# A minibinder along the edge of a LysR-type domain

The binder covered an exposed β-strand and the neighbouring helical surface of an HTH lysR-type domain-containing protein from Euryarchaeota. The strand offered backbone hydrogen bonds, and the helices offered nonpolar side chains bordered by charged ones. All structures and binding effects described here were computed by a prediction model, not measured in a laboratory.

Target sequence: MHLRFNCRFWIENEKGKYVLGEGSFILLKEIEKTGSLSKAAENLGMSYSYAWRKIKKIENVVKNRIVESHRGGREKGQTLLTDYGKDLLFLYKKLDEKIKDLKLDEQIINR

Starting binder, 78 residues: DEETLKIVFEVEFEVDEDDGDDNSPPPFEIRLSRVVVRFPPGTSRAEIEKALDELLDELLKAVFRVLEKVFEELEKRQ

The binder's first strand ran antiparallel to the target's, pairing from target His2 to Glu14, while its helix lay across target Phe90, Leu91, Lys94, Leu95 and Lys98. Each mutant was made from, and compared with, the best design so far, called the reference.

## 1. L5W+V8F

L5W+V8F had lower predicted affinity than the starting design, which remained the reference. On the binder's first strand, Trp5 kept leucine's contact with target Ile11, reached target Tyr84, Asp87, Leu88 and Leu91, and hydrogen-bonded to that tyrosine. Binder Phe8 lay against target Trp10 and Glu12, as valine had. The richer contacts did not explain the decline.

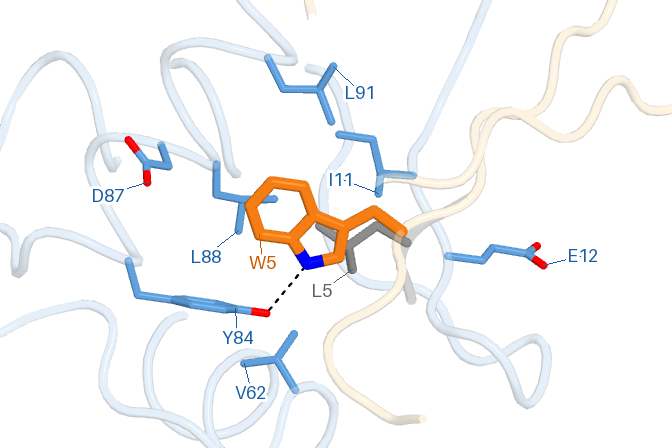
L5W near target Ile11, Tyr84, Asp87, Leu88 and Leu91, with the old side chain gray, the new one orange and target residues blue. These views use one predicted model apiece and draw its polar contacts as dashes; the description keeps to bonds found in a majority of the models.

## 2. K6L+E12S

K6L+E12S was superior by the score and became the reference. Both strand positions kept their backbone hydrogen bonds, to target Glu12 and Asn6 respectively. Binder Leu6 touched target Asn13 as well as Glu14, which lysine had already reached, and binder Val63 and Phe64 settled against target Phe5 and Ile108. Better packing may have helped, but neither edit was tested alone.

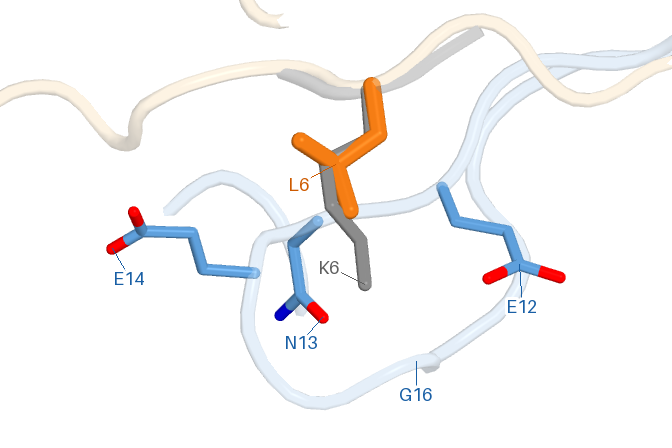
K6L beside target Glu12, Asn13 and Glu14.

## 3. E10D+V70A

With E10D+V70A, predicted affinity was essentially unchanged, and the reference stood. The shorter Asp10 on the binder's strand lost the salt bridge to target Arg8 but retained the backbone bond and the contact with target Trp10. In the binder's helix, Ala70 gave up only a glancing contact with target Leu3. The salt bridge therefore seemed dispensable.

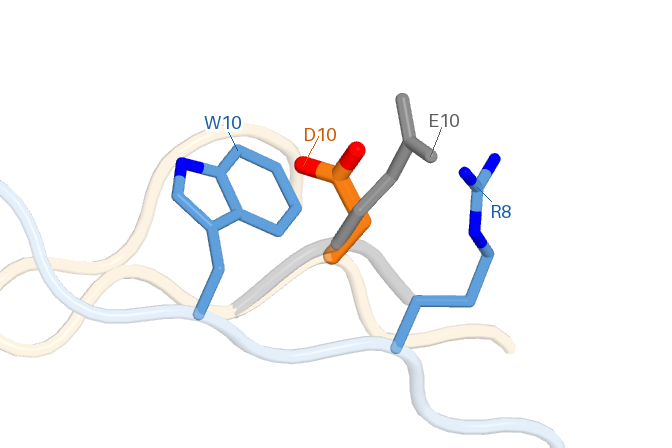
E10D with target Arg8 and Trp10.

## 4. E2L+E3H+E68D+F71I

Predicted affinity was higher for E2L+E3H+E68D+F71I, and all four edits were carried forward. In the binder's opening loop, Leu2 lost glutamate's hydrogen bond to target Asn64, stayed against target Tyr84 and added Asp87. Binder position 3 moved from target Val62 and Lys63 to Tyr84. Helix positions 68 and 71 had no stable contact just before or after the change. Removing acidic residues near target Asp87 plausibly helped, though the edits could not be separated.

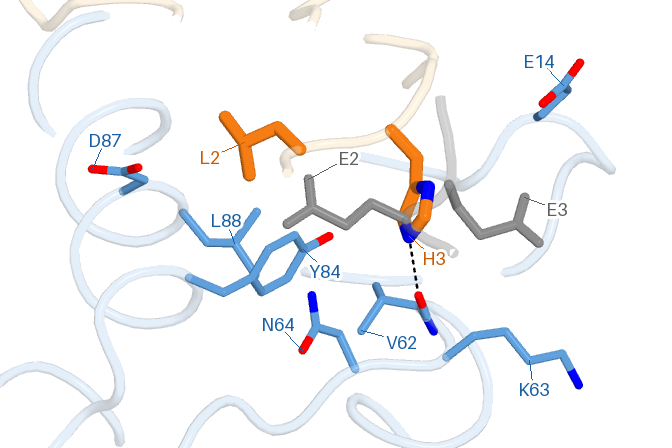
E2L and E3H among target Val62, Lys63, Asn64, Tyr84 and Asp87.

## 5. I7V+E49D

I7V+E49D was inferior by the score and was dropped. The binder's strand still touched target Leu95 through the smaller Val7. On its helix, Glu49 had rested on target Phe90, Lys94 and Lys98, forming a salt bridge with Lys94; Asp49 made only a bridge to Lys98. Both edits removed a carbon without changing charge, suggesting that reach mattered at one or both sites.

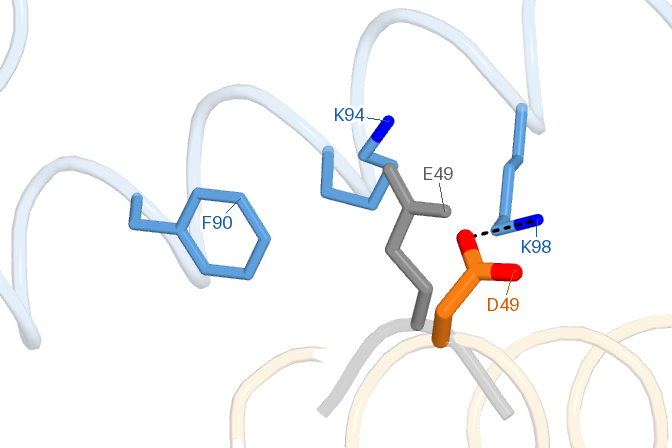
E49D with target Phe90, Lys94 and Lys98.

## 6. L5H+V8Y

L5H+V8Y gave much lower predicted affinity and was not kept. Binder His5 left target Ile11, leucine's partner, for Tyr84 and Leu91. Binder Tyr8 remained paired with target Trp10 but lost valine's contact with Glu12. A polar ring may have suited the nonpolar patch poorly, or an aromatic at position 8 may have been too bulky.

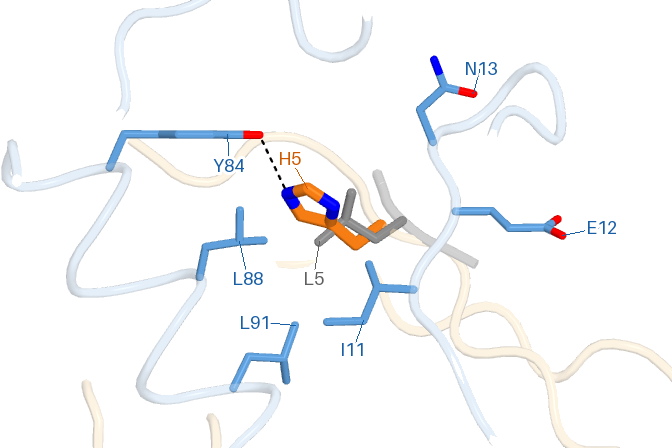
L5H near target Ile11, Tyr84 and Leu91.

## 7. E49W+F64Y

By the score, E49W+F64Y was inferior, so the reference stayed. In the binder's helix, Trp49 touched target Lys94 and Leu95 but forfeited glutamate's salt bridge and its contact with Phe90. Binder Tyr64 met target Ile109, whereas phenylalanine had lain against Gln107, Ile108 and Arg111. Binder Phe9 also lost target Leu95 and Ile99, so disturbed core packing may have contributed.

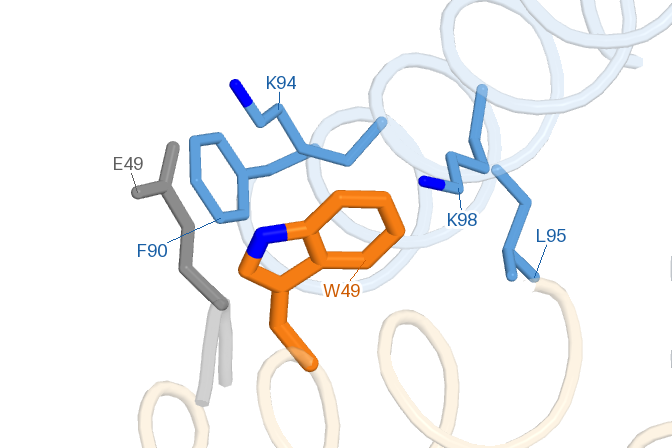
E49W beside target Phe90, Lys94, Leu95 and Lys98.

## 8. H3L+I7W+R45E+V63M

The mutant H3L+I7W+R45E+V63M was far inferior by the score and was discarded. Binder Leu3 lost target Tyr84, and binder Trp7 lost target Leu95, perhaps because an indole could not fit where isoleucine had. On the binder's helix, Glu45 broke the salt bridge to target Asp87 by reversing the charge, while Met63 exchanged target Phe5 and Ile108 for Leu104. Any of these could have been costly.

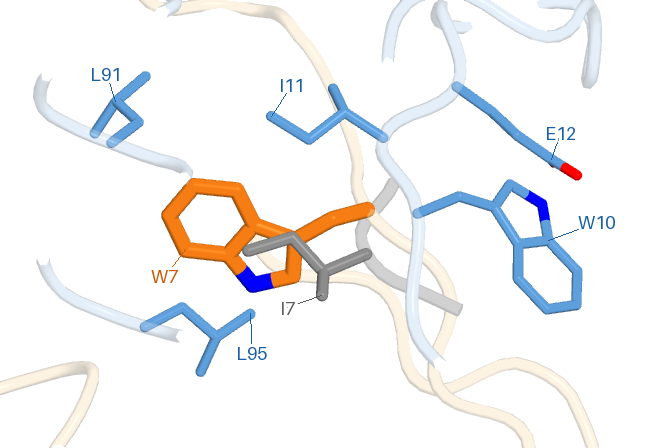
I7W with target Ile11, Leu91 and Leu95.

## 9. L5R+I7V+F13G+L56M

For L5R+I7V+F13G+L56M, predicted affinity was much lower, and nothing was retained. Binder Arg5 and Val7 both added target Leu91, and binder Met56 added target Ile99. Gly13, however, removed the binder ring that had covered target Leu3, Phe5 and Ile108. A cavity and a more flexible strand were likely penalties, as was arginine's charge among nonpolar neighbours.

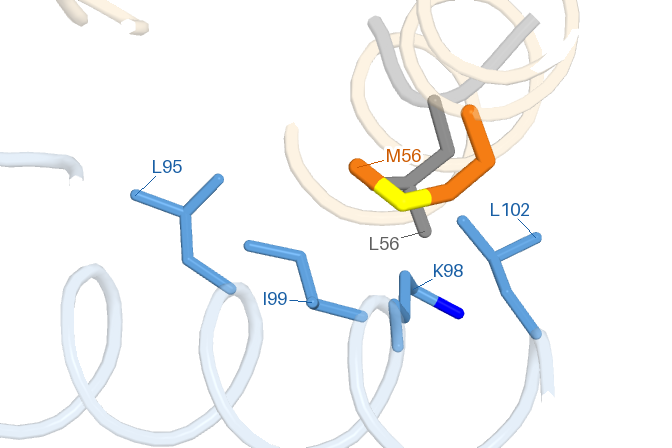
L56M among target Leu95, Lys98, Ile99 and Leu102.

## 10. L2Q+D53R+V63I+F64M

L2Q+D53R+V63I+F64M came out inferior by the score and was set aside. The binder's loop let go of target Tyr84 and Asp87 at Gln2. On its helix, Arg53 could not replace aspartate's salt bridge to target Lys98, while Ile63 kept only target Phe5 and Met64 only target Arg111. The cost may have been spread across these sites.

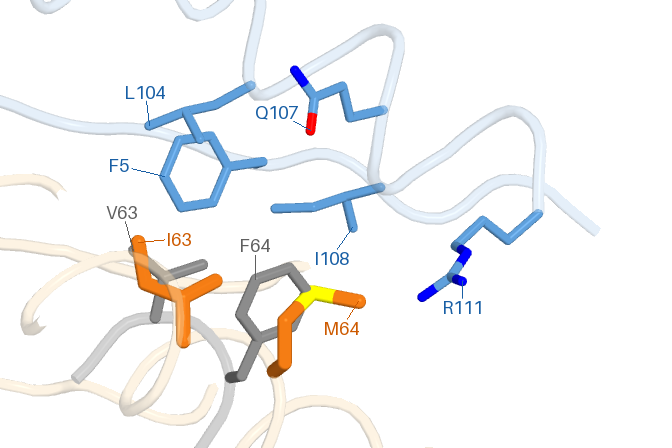
V63I and F64M near target Phe5, Gln107, Ile108 and Arg111.

## 11. L2A+L59E

Predicted affinity was lower with L2A+L59E, leaving the reference in place. Binder Ala2 only grazed target Val62, Lys63 and Tyr84, where leucine had rested on Tyr84 and Asp87. In the binder's helix, Glu59 lost a faint contact with target Ile99. A looser loop or a charge near the hydrophobic core could account for the result.

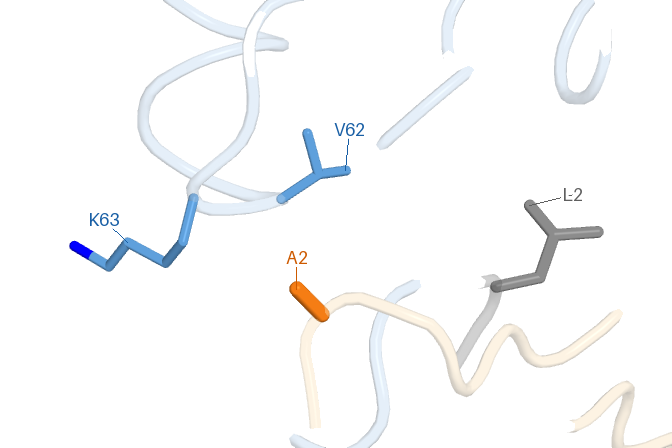
L2A with target Val62 and Lys63, the old binder superposed on the new pose.

## 12. L5D+D16S+E49R+L60M

L5D+D16S+E49R+L60M proved far inferior by the score and was rejected. The binder could not be placed reliably, so its new contacts were unknown. In the reference, binder Leu5 had touched target Ile11, binder Asp16 and Glu49 had formed salt bridges with target Arg4 and Lys94, and binder Leu60 had been marginal. Changing several anchors together probably undermined docking.

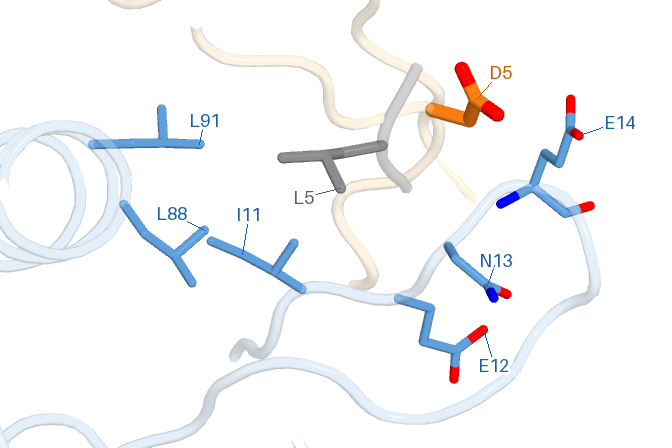
L5D with target Ile11, Leu88 and Leu91.

## 13. E10R+V11Y

E10R+V11Y had higher predicted affinity and became the reference. Midway along the binder's strand, Tyr11 kept valine's contact with target Phe5 and extended to Cys7. Binder Arg10 gave up the salt bridge to target Arg8 but preserved the backbone bond and still lay against target Trp10. The ring may have filled spare room, and arginine generally sits well against tryptophan, but neither contribution was isolated.

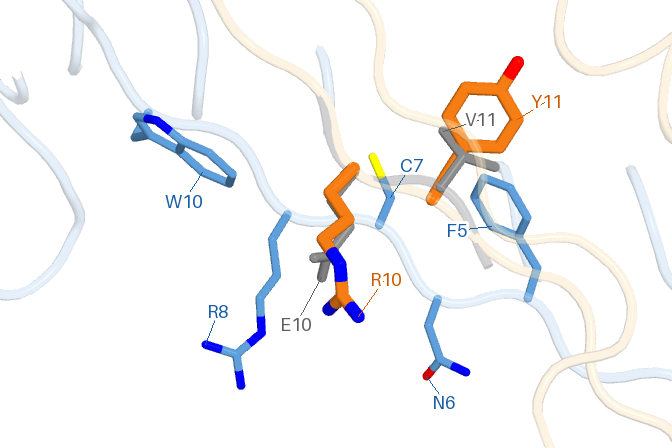
E10R and V11Y beside target Phe5, Cys7, Arg8 and Trp10.

## 14. L5M+L59F

L5M+L59F was about level with the reference by the score and was not adopted. Binder Met5 touched target Ile11 just as leucine had, consistent with a flexible nonpolar chain being enough there. From the binder's helix, Phe59 newly reached target Cys7, but binder Phe9 lost target Leu95. Gain and loss may have cancelled.

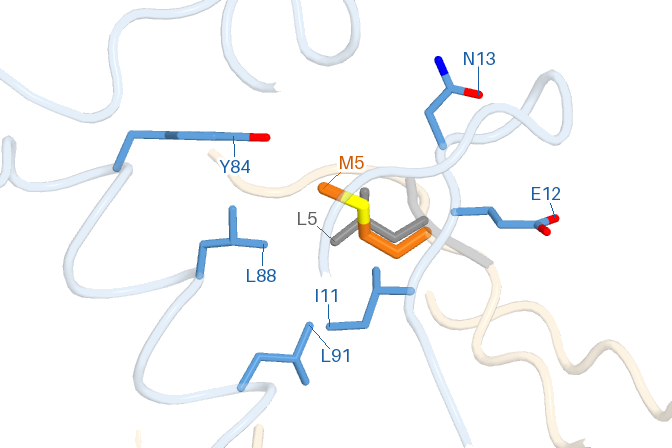
L5M near target Ile11, Tyr84, Leu88 and Leu91.

## 15. F9G+R10K

After F9G+R10K, predicted affinity was far lower, and the reference held. Binder Phe9 had spanned the target's strand and helix, touching its Phe9, Leu95 and Ile99; glycine merely brushed the strand. Binder Lys10 kept arginine's contacts, with its positive charge close to target Arg8. Losing the ring seemed the likelier cause, although repulsion could have added to it.

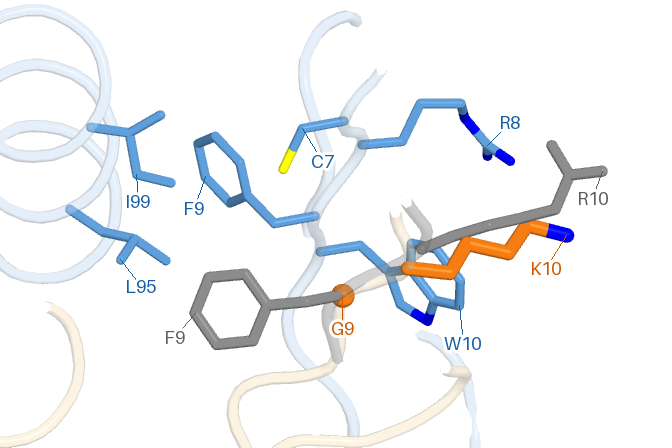
F9G and R10K with target Arg8, Phe9, Trp10, Leu95 and Ile99.

## 16. I7A+D16S

The pair I7A+D16S was greatly inferior by the score and went no further. Binder Ala7 scarcely reached target Leu95, isoleucine's partner. At the strand's far end, binder Ser16 kept the backbone bond to target His2 but lost aspartate's packing and its salt bridge to target Arg4. Backbone pairing apparently needed side-chain support.

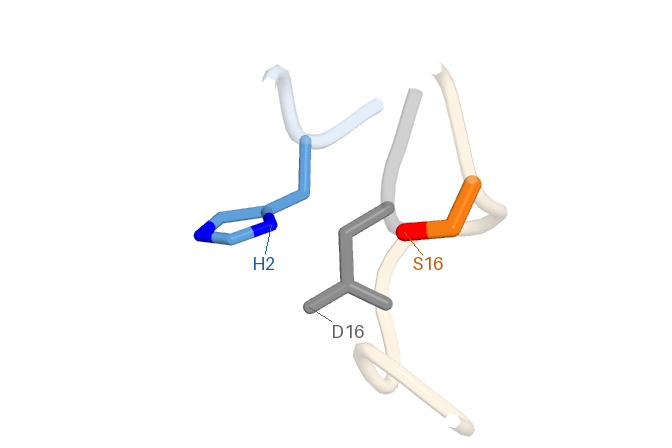
D16S beside target His2, the old binder superposed on the new pose.

## 17. V8P+R45V+E49Q+L74W

V8P+R45V+E49Q+L74W showed much lower predicted affinity and was dropped. Binder Pro8 retained valine's contacts with target Trp10 and Glu12, but proline lacks an amide hydrogen and usually strains a strand. On the binder's helix, Val45 and Gln49 lost the salt bridges to target Asp87 and Lys98. Firmer contact between binder Trp74 and target Met1 evidently did not compensate.

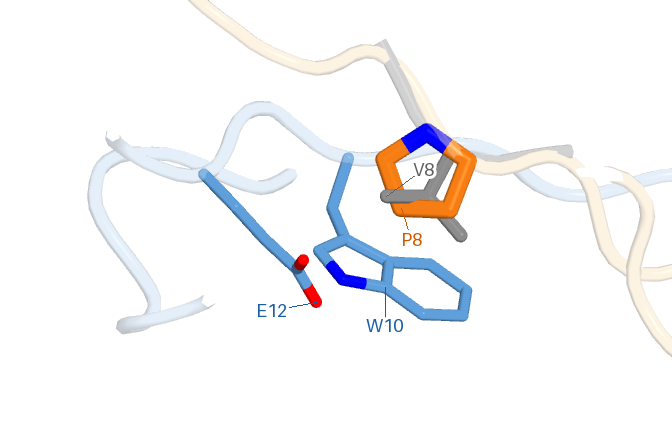
V8P with target Trp10 and Glu12.

## 18. L6M+Y11L+D16L+D68M

By the score, L6M+Y11L+D16L+D68M was far inferior, and the reference was kept. Binder Met6 added target Glu14, and binder Leu11 still reached target Phe5 and Cys7. Binder Leu16 lost the salt bridge to target Arg4, and binder Met68 lost one that Asp68 had by then formed with target Arg111. Those lost charge pairs, perhaps with the smaller side chain at position 11, offered a plausible explanation.

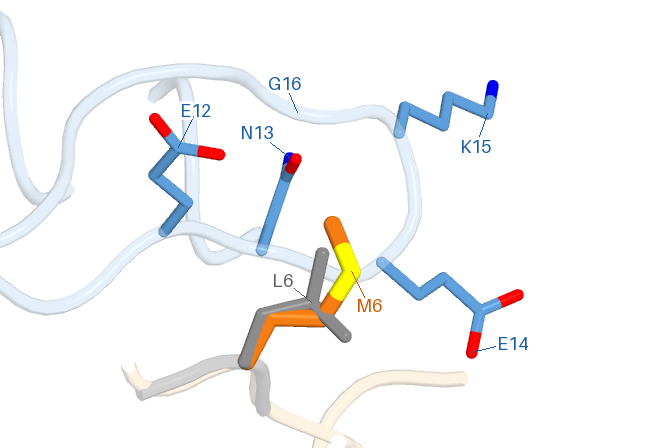
L6M near target Glu12, Asn13 and Glu14.

## The final design and what the target wants

The best design was mutant 13, which accumulated K6L+E12S, E2L+E3H+E68D+F71I and E10R+V11Y. Its predicted affinity was much higher than the starting design's, and its interface was modelled with confidence.

Final binder: DLHTLLIVFRYSFEVDEDDGDDNSPPPFEIRLSRVVVRFPPGTSRAEIEKALDELLDELLKAVFRVLDKVIEELEKRQ

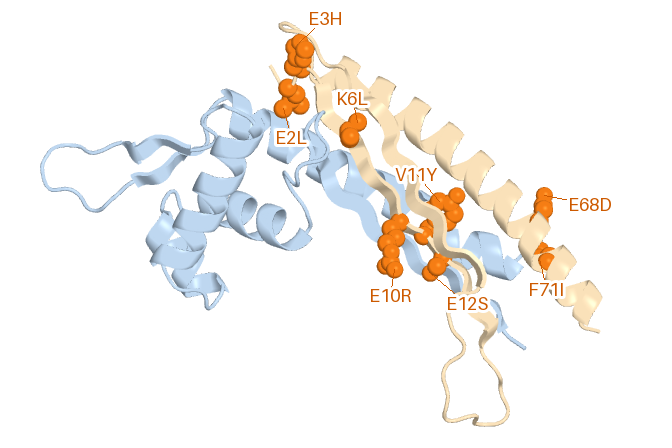
The final complex, with the target pale blue, the binder pale orange and side chains changed from the start as orange spheres.

The predictions favored a binder strand paired along the target's exposed edge and backed by nonpolar side chains. Since edits always came in groups, individual preferences remain inferences. On the binder, they pointed to leucine or methionine at position 5 for target Ile11, isoleucine at 7 for target Leu95, and aromatics at 9, 11 and 13 for the surface formed by target Phe5, Cys7, Phe9, Ile99 and Ile108. Leucines at binder positions 2 and 6 accompanied gains, while position 10 tolerated either charge.

Around that core, the predictions favored complementary charges: binder Asp16 for target Arg4, binder Arg45 for target Asp87, binder Glu49 and Asp53 for target Lys94 and Lys98, and possibly binder Asp68 for target Arg111. They argued against removing those charges, putting glycine at binder 9 or 13, resizing Ile7, placing polar residues or tryptophan at 5, or replacing Val8 with proline or an aromatic. Added contacts alone were no guarantee of higher predicted affinity.